Fitting a nanobody to the helices of FliJ

A helical protein surface offers a binder an awkward mixture: nonpolar side chains that can be buried, beside charged ones that are costly to separate from water. That is the problem posed here by the flagellar protein FliJ from Priestia, and the binder is a nanobody. All structures and outcomes below are predictions from a model, and none has been checked by experiment.

Target sequence: MTEKQKTRLEELMKQVVIERRSLSKKELKELHSLLAMEIAELEAQKKEANSDRFSLVVDIGFYKGMQKKVVKLQERKPLGQQLEDQIAFMEKAIQQMETESTQLKEKREQEQFYKQYEEKYNRDIDNVF

Starting nanobody: EVQLVESGGGLVQAGESLRLSCAASGSDFFILGMGWYRQPPGKQREGVAAISLFEPGLYAESVKGRFAISKANAKNTVYLQMNSLRPEDTAVYYCKVTTLLSGYWGQGTQVTVSS

In silico complex, binder last:
Amino acid sequence: MTEKQKTRLEELMKQVVIERRSLSKKELKELHSLLAMEIAELEAQKKEANSDRFSLVVDIGFYKGMQKKVVKLQERKPLGQQLEDQIAFMEKAIQQMETESTQLKEKREQEQFYKQYEEKYNRDIDNVF
Amino acid sequence: EVQLVESGGGLVQAGESLRLSCAASGSDFFILGMGWYRQPPGKQREGVAAISLFEPGLYAESVKGRFAISKANAKNTVYLQMNSLRPEDTAVYYCKVTTLLSGYWGQGTQVTVSS
């Protein structure tokens, strides 16, 4: 790795570990690549006759752990999307309960009410897949 | 800057135990890993045990089953419990702390195990 690449790796790790900043998809890809390069360099050093293998094993283990964390972050939905998905699920459940309650009410009162609540009782357009 | 305070060394007889501690202090740092190294008389410094965010405990073969590393996260302190001590464990023991910016070494503490 070049000095610029080592500096960039430290910068990205600092943002994730110390500053706890959410990295973009592009930044996560870059971090993964830089971690892979650092791991490869350390593995090559470990094969050399006079290497400090204990220190290298520890450092490699740390960077491999970081790389696993980056992969999980790449797969993760943003918090805002998780909340929106939850709200959408709850809204569908509420609409279904309202539709069922209205259907029971209509059995008793025949039918006039349906026009008032039609938008609440329409089938979910999300069934189009 | 990180400052390290080591303690717990001394003179003991073979078969006895010691506990080393290393407290890391300083402003605005995040510890990635902590560990213990030792330098036996007339020999090169060697790794003993290490712990990190992703490594719960790595040990040199010569100390497995006798030594245990642990960390008190609230105090940024690492401990080395050394049981069943042998004369060949005689060394200066050094704490090492790794941050994103640098590695830091303690001044060392002498452990002497007499037969």
């Amino acid at each position: 790795m070049t000095e610029k690449q080592k500096t960039r790796l430290e910068e990205l790790m600092k943002q994730v570990v110390i500053e706890r900043r959410s990295l973009s998809k592009k930044e996560l890809k870059e971090l993964h690549s830089l971690l892979a390069m650092e791991i490869a360099e350390l593995e090559a050093q470990k094969k050399e006759a006079n290497s400090d293998r204990f220190s290298l094993v520890v450092d490699i283990g740390f960077y491999k752990g970081m790389q696993k964390k980056v992969v999980k972050l790449q797969e993760r939905k943003p918090l805002g999307q998780q909340l929106e998905d939850q709200i959408a699920f709850m809204e569908k459940a509420i609409q279904q309960m309202e539709t069922e309650s209205t259907q029971l009410k209509e059995k008793r009162e025949q039918e006039q009410f349906y026009k008032q609540y039609e938008e609440k009782y329409n089938r979910d357009i999300d069934n189009v897949f | 800057e990180v400052q390290l305070v080591e303690s717990g060394g001394g003179l003991v007889q073979a078969g006895e135990s010691l506990r080393l501690s290393c407290a890391a202090s300083g402003s605005d740092f995040f510890i990635l890993g902590m560990g213990w190294y030792r330098q036996p008389p007339g020999k090169q410094r060697e790794g003993v045990a290490a712990i990190s965010l992703f490594e719960p405990g790595l040990y040199a073969e010569s100390v497995k089953g006798r030594f245990a590393i642990s960390k008190a996260n609230a105090k940024n302190t690492v401990y080395l419990q050394m049981n069943s001590l042998r004369p060949e464990d005689t060394a200066v023991y050094y704490c090492k702390v790794t941050t994103l910016l640098s590695g830091y070494w303690g001044q060392g503490t002498q452990v002497t195990v007499s037969s």

Numbering runs sequentially along each chain, without an antibody numbering scheme. Residues of FliJ are marked "target"; all others belong to the binder. Each variant is compared with the parent sequence, the best design up to that point.

1. What does L58->Y do in CDR2? The variant ranks better and becomes the parent sequence. Leucine lies against target F54 and V57, and tyrosine adds target V58, plausibly because a ring covers more of this nonpolar patch. The binder also repositions, so the benefit may not be purely local.

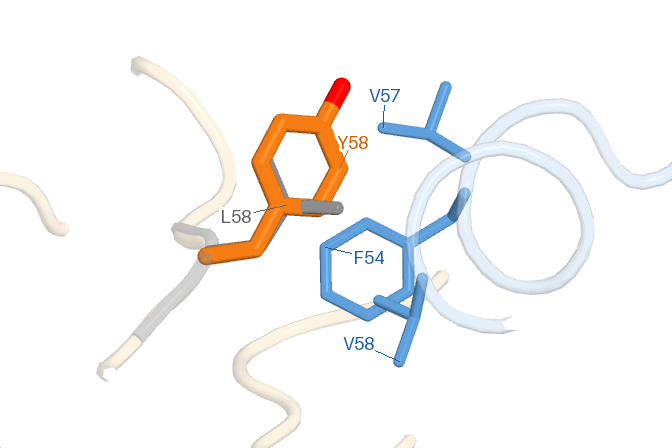
L58->Y beside target F54, V57 and V58, with the old binder laid onto the new pose, the old side chain gray, the new one orange and target residues blue. The close-ups each come from a single predicted structure, whose polar contacts are dashed; the text counts only contacts that most of the models share.

2. How does L100->I fare in CDR3? It is predicted to be advantageous and is kept. Both side chains meet target K6, L9 and E10, but isoleucine trades target Y63 for M13. The binder moves, bringing L53 against target V17. With size and polarity unchanged, the different branching probably gives a better fit.

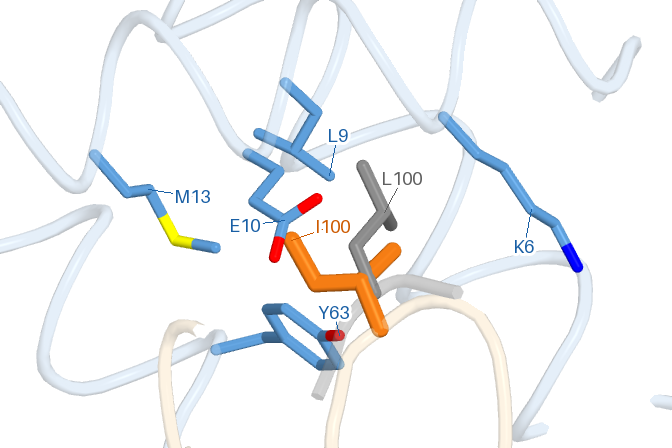
L100->I with target K6, L9, E10, M13 and Y63.

3. What follows from I100->E? The variant ranks far worse and is discarded. Glutamate loses target K6, L9 and M13, retaining only the like-charged target E10. As the binder shifts, F30 loses its backbone hydrogen bond to that same residue. A carboxylate seems ill suited to a spot that offers mainly hydrocarbon packing.

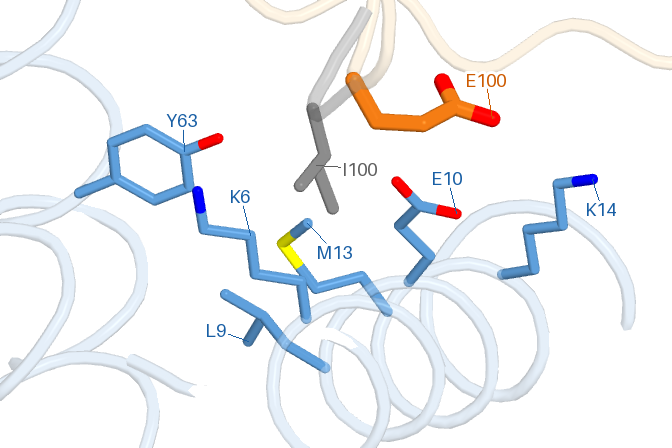
I100->E with target K6, L9, E10, M13, K14 and Y63.

4. What about L32->V + L101->F, in CDR1 and CDR3? Together they rank better, and both carry forward. Valine keeps target F62 and Y63 and adds D59, while phenylalanine extends the contact at 101 from target K6 to T7. The binder resettles with S52 against target F62. Closer packing may explain the gain, but neither edit is isolated.

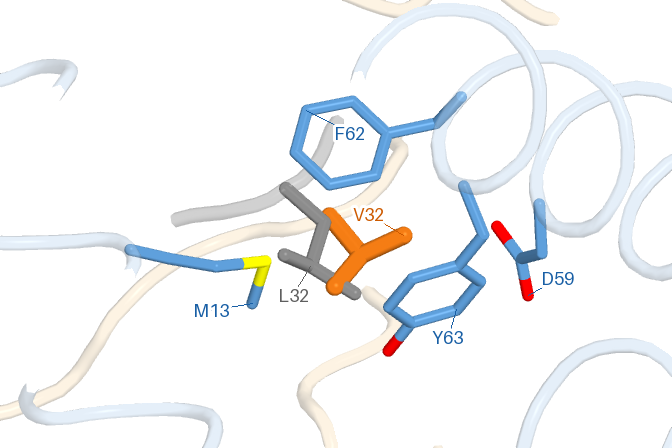
L32->V with target M13, D59, F62 and Y63.

5. How does F30->L + S52->N + L53->R, spanning CDR1 and CDR2, compare? The combination is predicted to be advantageous and becomes the parent sequence. Leucine covers less than phenylalanine but preserves the backbone hydrogen bond to target E10. Arginine, like the leucine it replaces, lies along target V17 and F62. Asparagine keeps target F62 and adds a hydrogen bond to the backbone of target V58, an appealing explanation, though the credit cannot be divided.

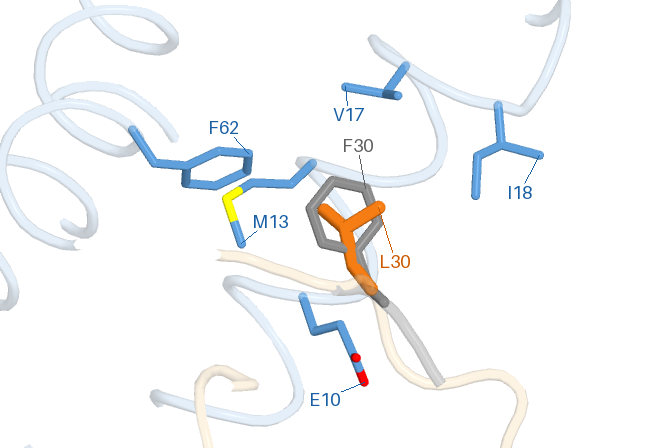
F30->L with target E10, M13, V17, I18 and F62, the old binder laid onto the new pose.

6. What is the effect of V32->K + A50->L + I100->K, one edit in each CDR? The prediction is severely damaging, so the parent sequence stands. K32 forms a salt bridge with target D59, and L50 adds target S55 to the F54 and V58 that alanine touches. However, K100 loses target K6 and L9, and framework Y37 loses a hydrogen bond to the backbone of target S55. The loss at 100 echoes variant 3, although any of these edits could contribute.

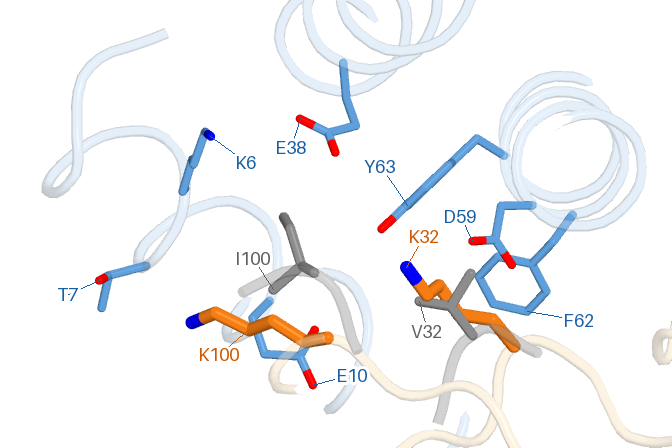
V32->K and I100->K with target K6, T7, E10, E38, D59, F62 and Y63.

7. Where does F29->H + L30->H + Y59->L, in CDR1 and CDR2, land? It ranks far worse and is dropped. Position 29 leaves target E10, and H30 keeps only target I18, giving up M13, F62 and the backbone bond to E10. Position 59 only grazes target F54 either way. In the altered pose, D28 also loses its backbone bond to target K14, suggesting that the more polar histidines unseat CDR1.

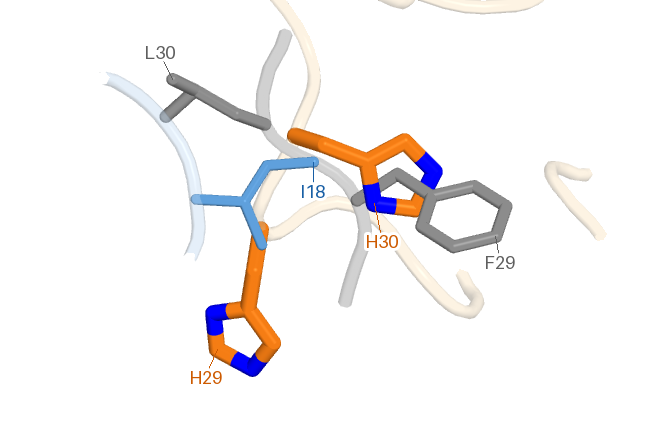
L30->H and F29->H with target I18, the old binder laid onto the new pose.

8. What does F54->Y change in CDR2? It is predicted to be tolerated, with no gain, and is not adopted. Either ring rests on target F62, G65 and M66, and the hydroxyl appears to add nothing.

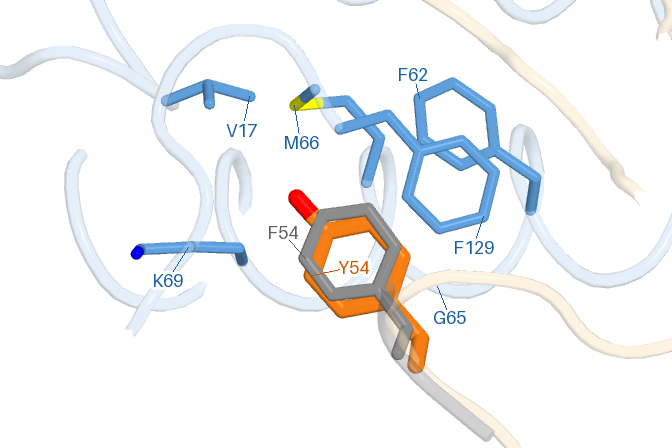
F54->Y with target V17, F62, G65, M66, K69 and F129.

9. How does R53->S turn out in CDR2? The variant ranks about level, so arginine stays. Serine gives up target V17 and hardly reaches F62, while L30 gains contact with target E10. Arginine's length and charge thus seem dispensable.

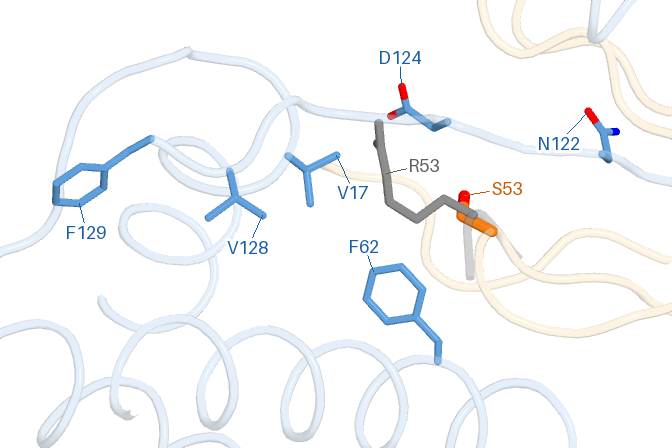
R53->S with target V17, F62, N122, D124, V128 and F129.

10. What happens with N52->W, also in CDR2? It is predicted to be highly damaging and is rejected. Tryptophan still touches target V58 and F62, but the backbone hydrogen bond is gone. The binder moves, and L30, R53 and F54 all lose target F62, as though the large ring pries its neighbors away.

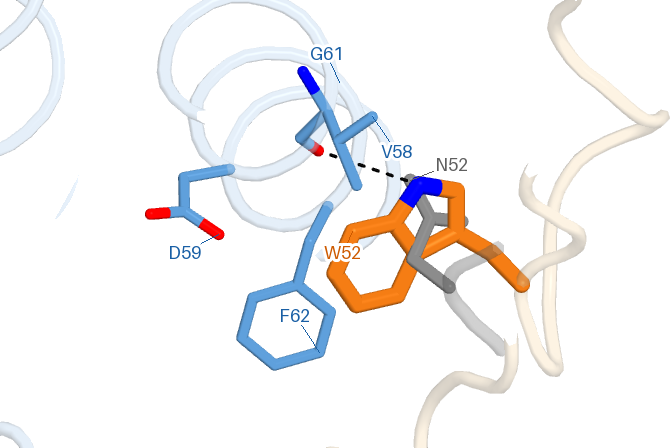
N52->W with target V58, D59, G61 and F62.

11. What comes of Y58->F in CDR2? The ranking hardly moves, and tyrosine is retained. Phenylalanine holds target V57 and V58 but loses target F54. Taken with variant 1, this suggests that the ring matters more than its hydroxyl.

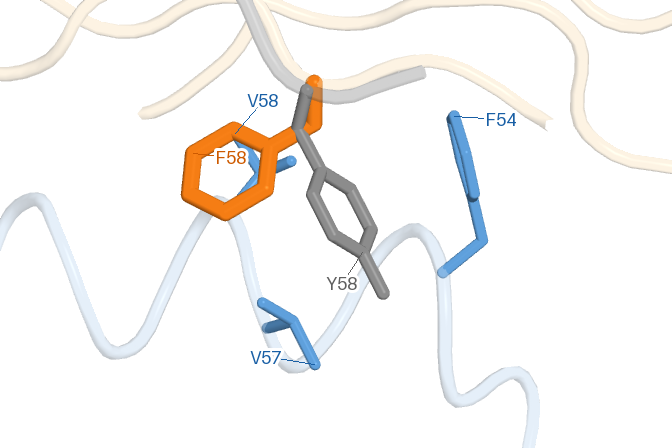
Y58->F with target F54, V57 and V58.

12. How does R53->W compare in CDR2? It ranks worse and is set aside. Tryptophan meets target V17 and F62 just as arginine does, so the contacts do not explain the drop. The binder does shift, perhaps to accommodate a rigid, bulky ring where a small or flexible side chain fits.

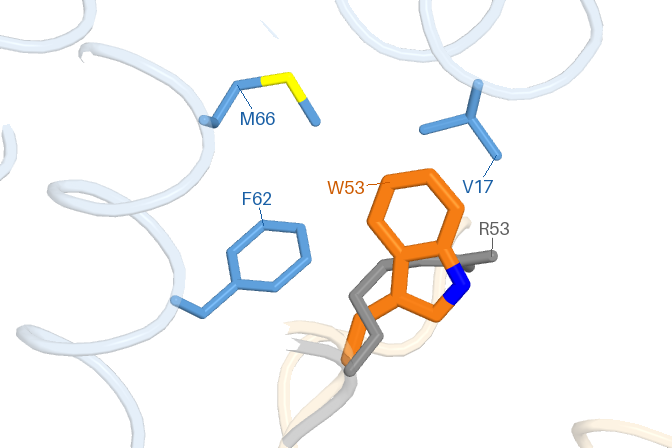
R53->W with target V17, F62 and M66, the old binder laid onto the new pose.

13. What does G33->K + Y58->F do across CDR1 and CDR2? The pair ranks far worse, leaving the parent sequence unchanged. Glycine only skims target V58 and D59, whereas lysine forms a salt bridge with target D59 and touches F62. Yet the binder is displaced, and D28 and L30 lose their backbone bonds to target K14 and E10. F58 again loses target F54, but that edit is tolerated alone, which points to the lysine, probably too long for this space.

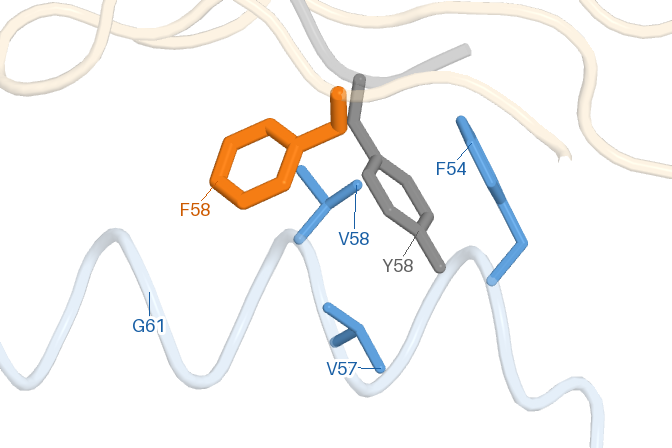
Y58->F with target F54, V57, V58 and G61.

14. And F29->A + R53->S, in CDR1 and CDR2? The pair is predicted to be tolerated but is not kept. Alanine largely gives up target E10, and serine again loses target V17. With the binder reseated, L30 exchanges target F62 for E10 and K14, possibly compensating. The ring at 29 seems inessential.

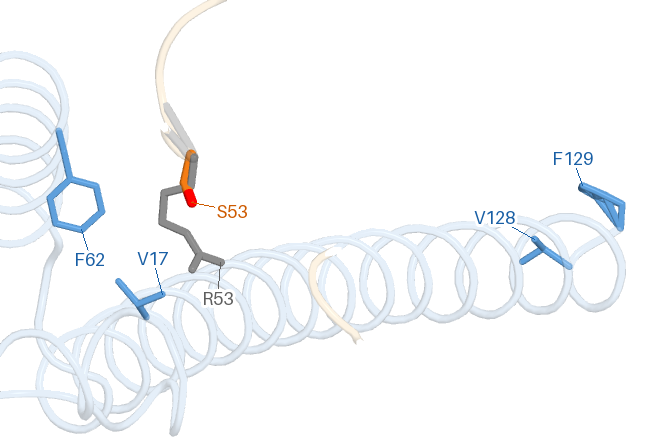
R53->S with target V17, F62, V128 and F129.

15. What results from G33->S + F54->Y, in the same two loops? This variant ranks better and becomes the parent sequence. Serine fits against target V58 and hydrogen-bonds to target D59, while T98 loses its own bond there and K96 gains one to target S55. Tyrosine keeps target F62, G65 and M66. Since F54->Y alone is neutral, serine is the likely source of the gain, supplying a polar partner without lysine's bulk.

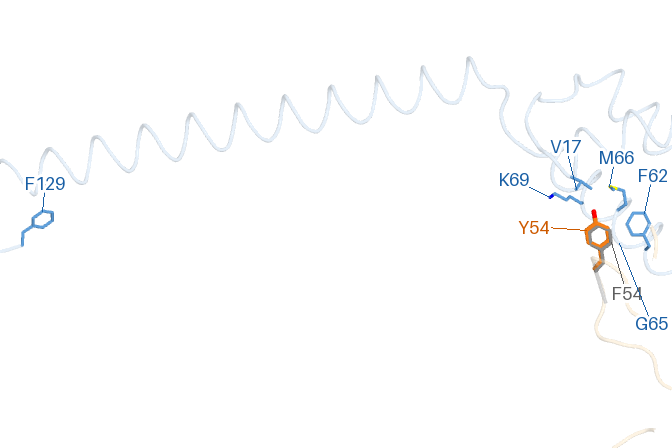
F54->Y with target V17, F62, G65, M66, K69 and F129.

16. How does K96->H fare in CDR3? It ranks about the same, and lysine remains. Histidine loses the hydrogen bond to target S55, while T98 regains its bond to target D59. One may offset the other.

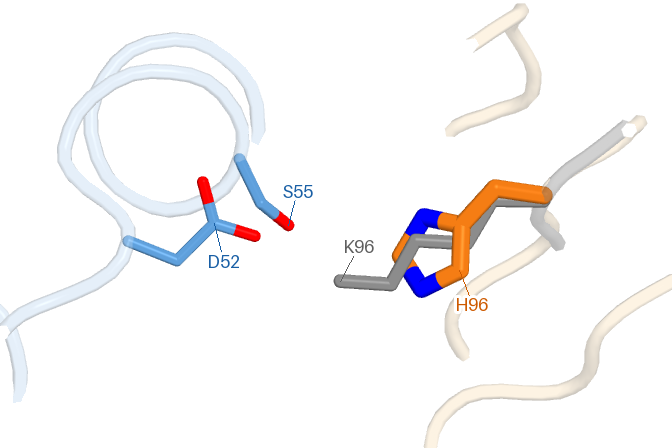
K96->H with target D52 and S55.

17. What is the effect of A50->N + R53->Q + Y54->V in CDR2? It is predicted to be damaging and is discarded. Asparagine puts a polar group where alanine meets target F54 and V58. Glutamine loses target V17, and valine keeps target F62 but loses G65 and M66. Because shortening position 53 is tolerated in variant 9, suspicion falls on the other two edits, without singling out either.

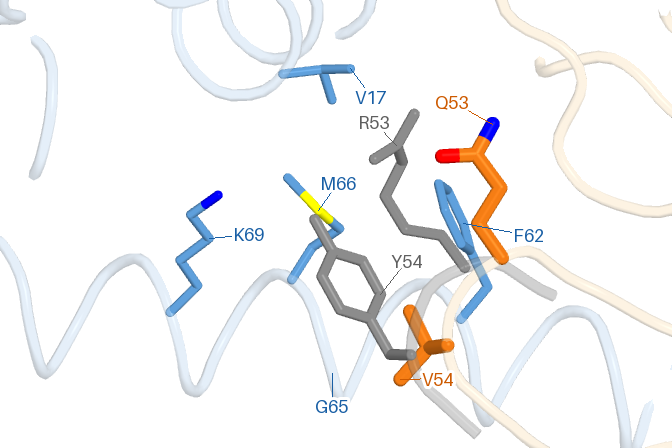
Y54->V and R53->Q with target V17, F62, G65, M66 and K69.

Variant 15 is the best overall, ranking far better than the start with a confidently predicted interface. It carries F30->L + L32->V + G33->S + S52->N + L53->R + F54->Y + L58->Y + L100->I + L101->F.

Final nanobody: EVQLVESGGGLVQAGESLRLSCAASGSDFLIVSMGWYRQPPGKQREGVAAINRYEPGYYAESVKGRFAISKANAKNTVYLQMNSLRPEDTAVYYCKVTTIFSGYWGQGTQVTVSS

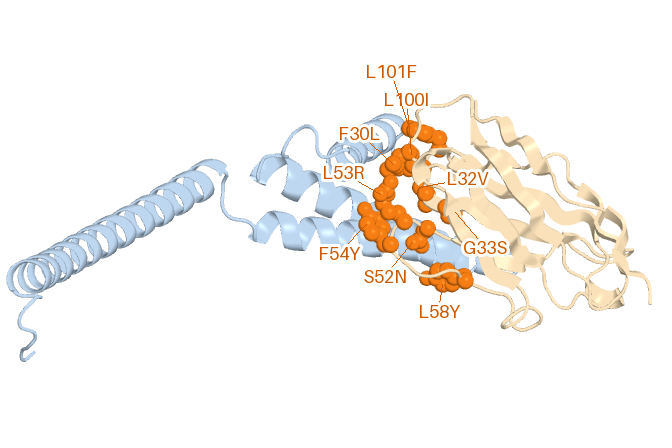
The final complex, with the target pale blue, the binder pale orange and side chains that differ from the start as orange spheres.

The predictions favor nonpolar coverage of both target helices. Binder positions 58 and 54 suit aromatic rings, over target V57 and V58 and over target F62, G65 and M66 respectively. Isoleucine suits 100, beside target K6 and L9, and the best design fills out the surface with L30, V32 and F101. The favored polar partners are short: serine at 33 for target D59 and asparagine at 52 for the backbone of target V58. The backbone bonds from D28 and L30 to target K14 and E10 appear worth preserving, while positions 29, 53 and 96 allow some freedom.

The predictions disfavor charge at 100, tryptophan at 52 or 53, and the variants with histidines at 29 and 30 or lysine at 32 or 33. Both of those lysines form a salt bridge with target D59 in variants that rank far worse, so a new ion pair is no reason to sacrifice the surrounding fit.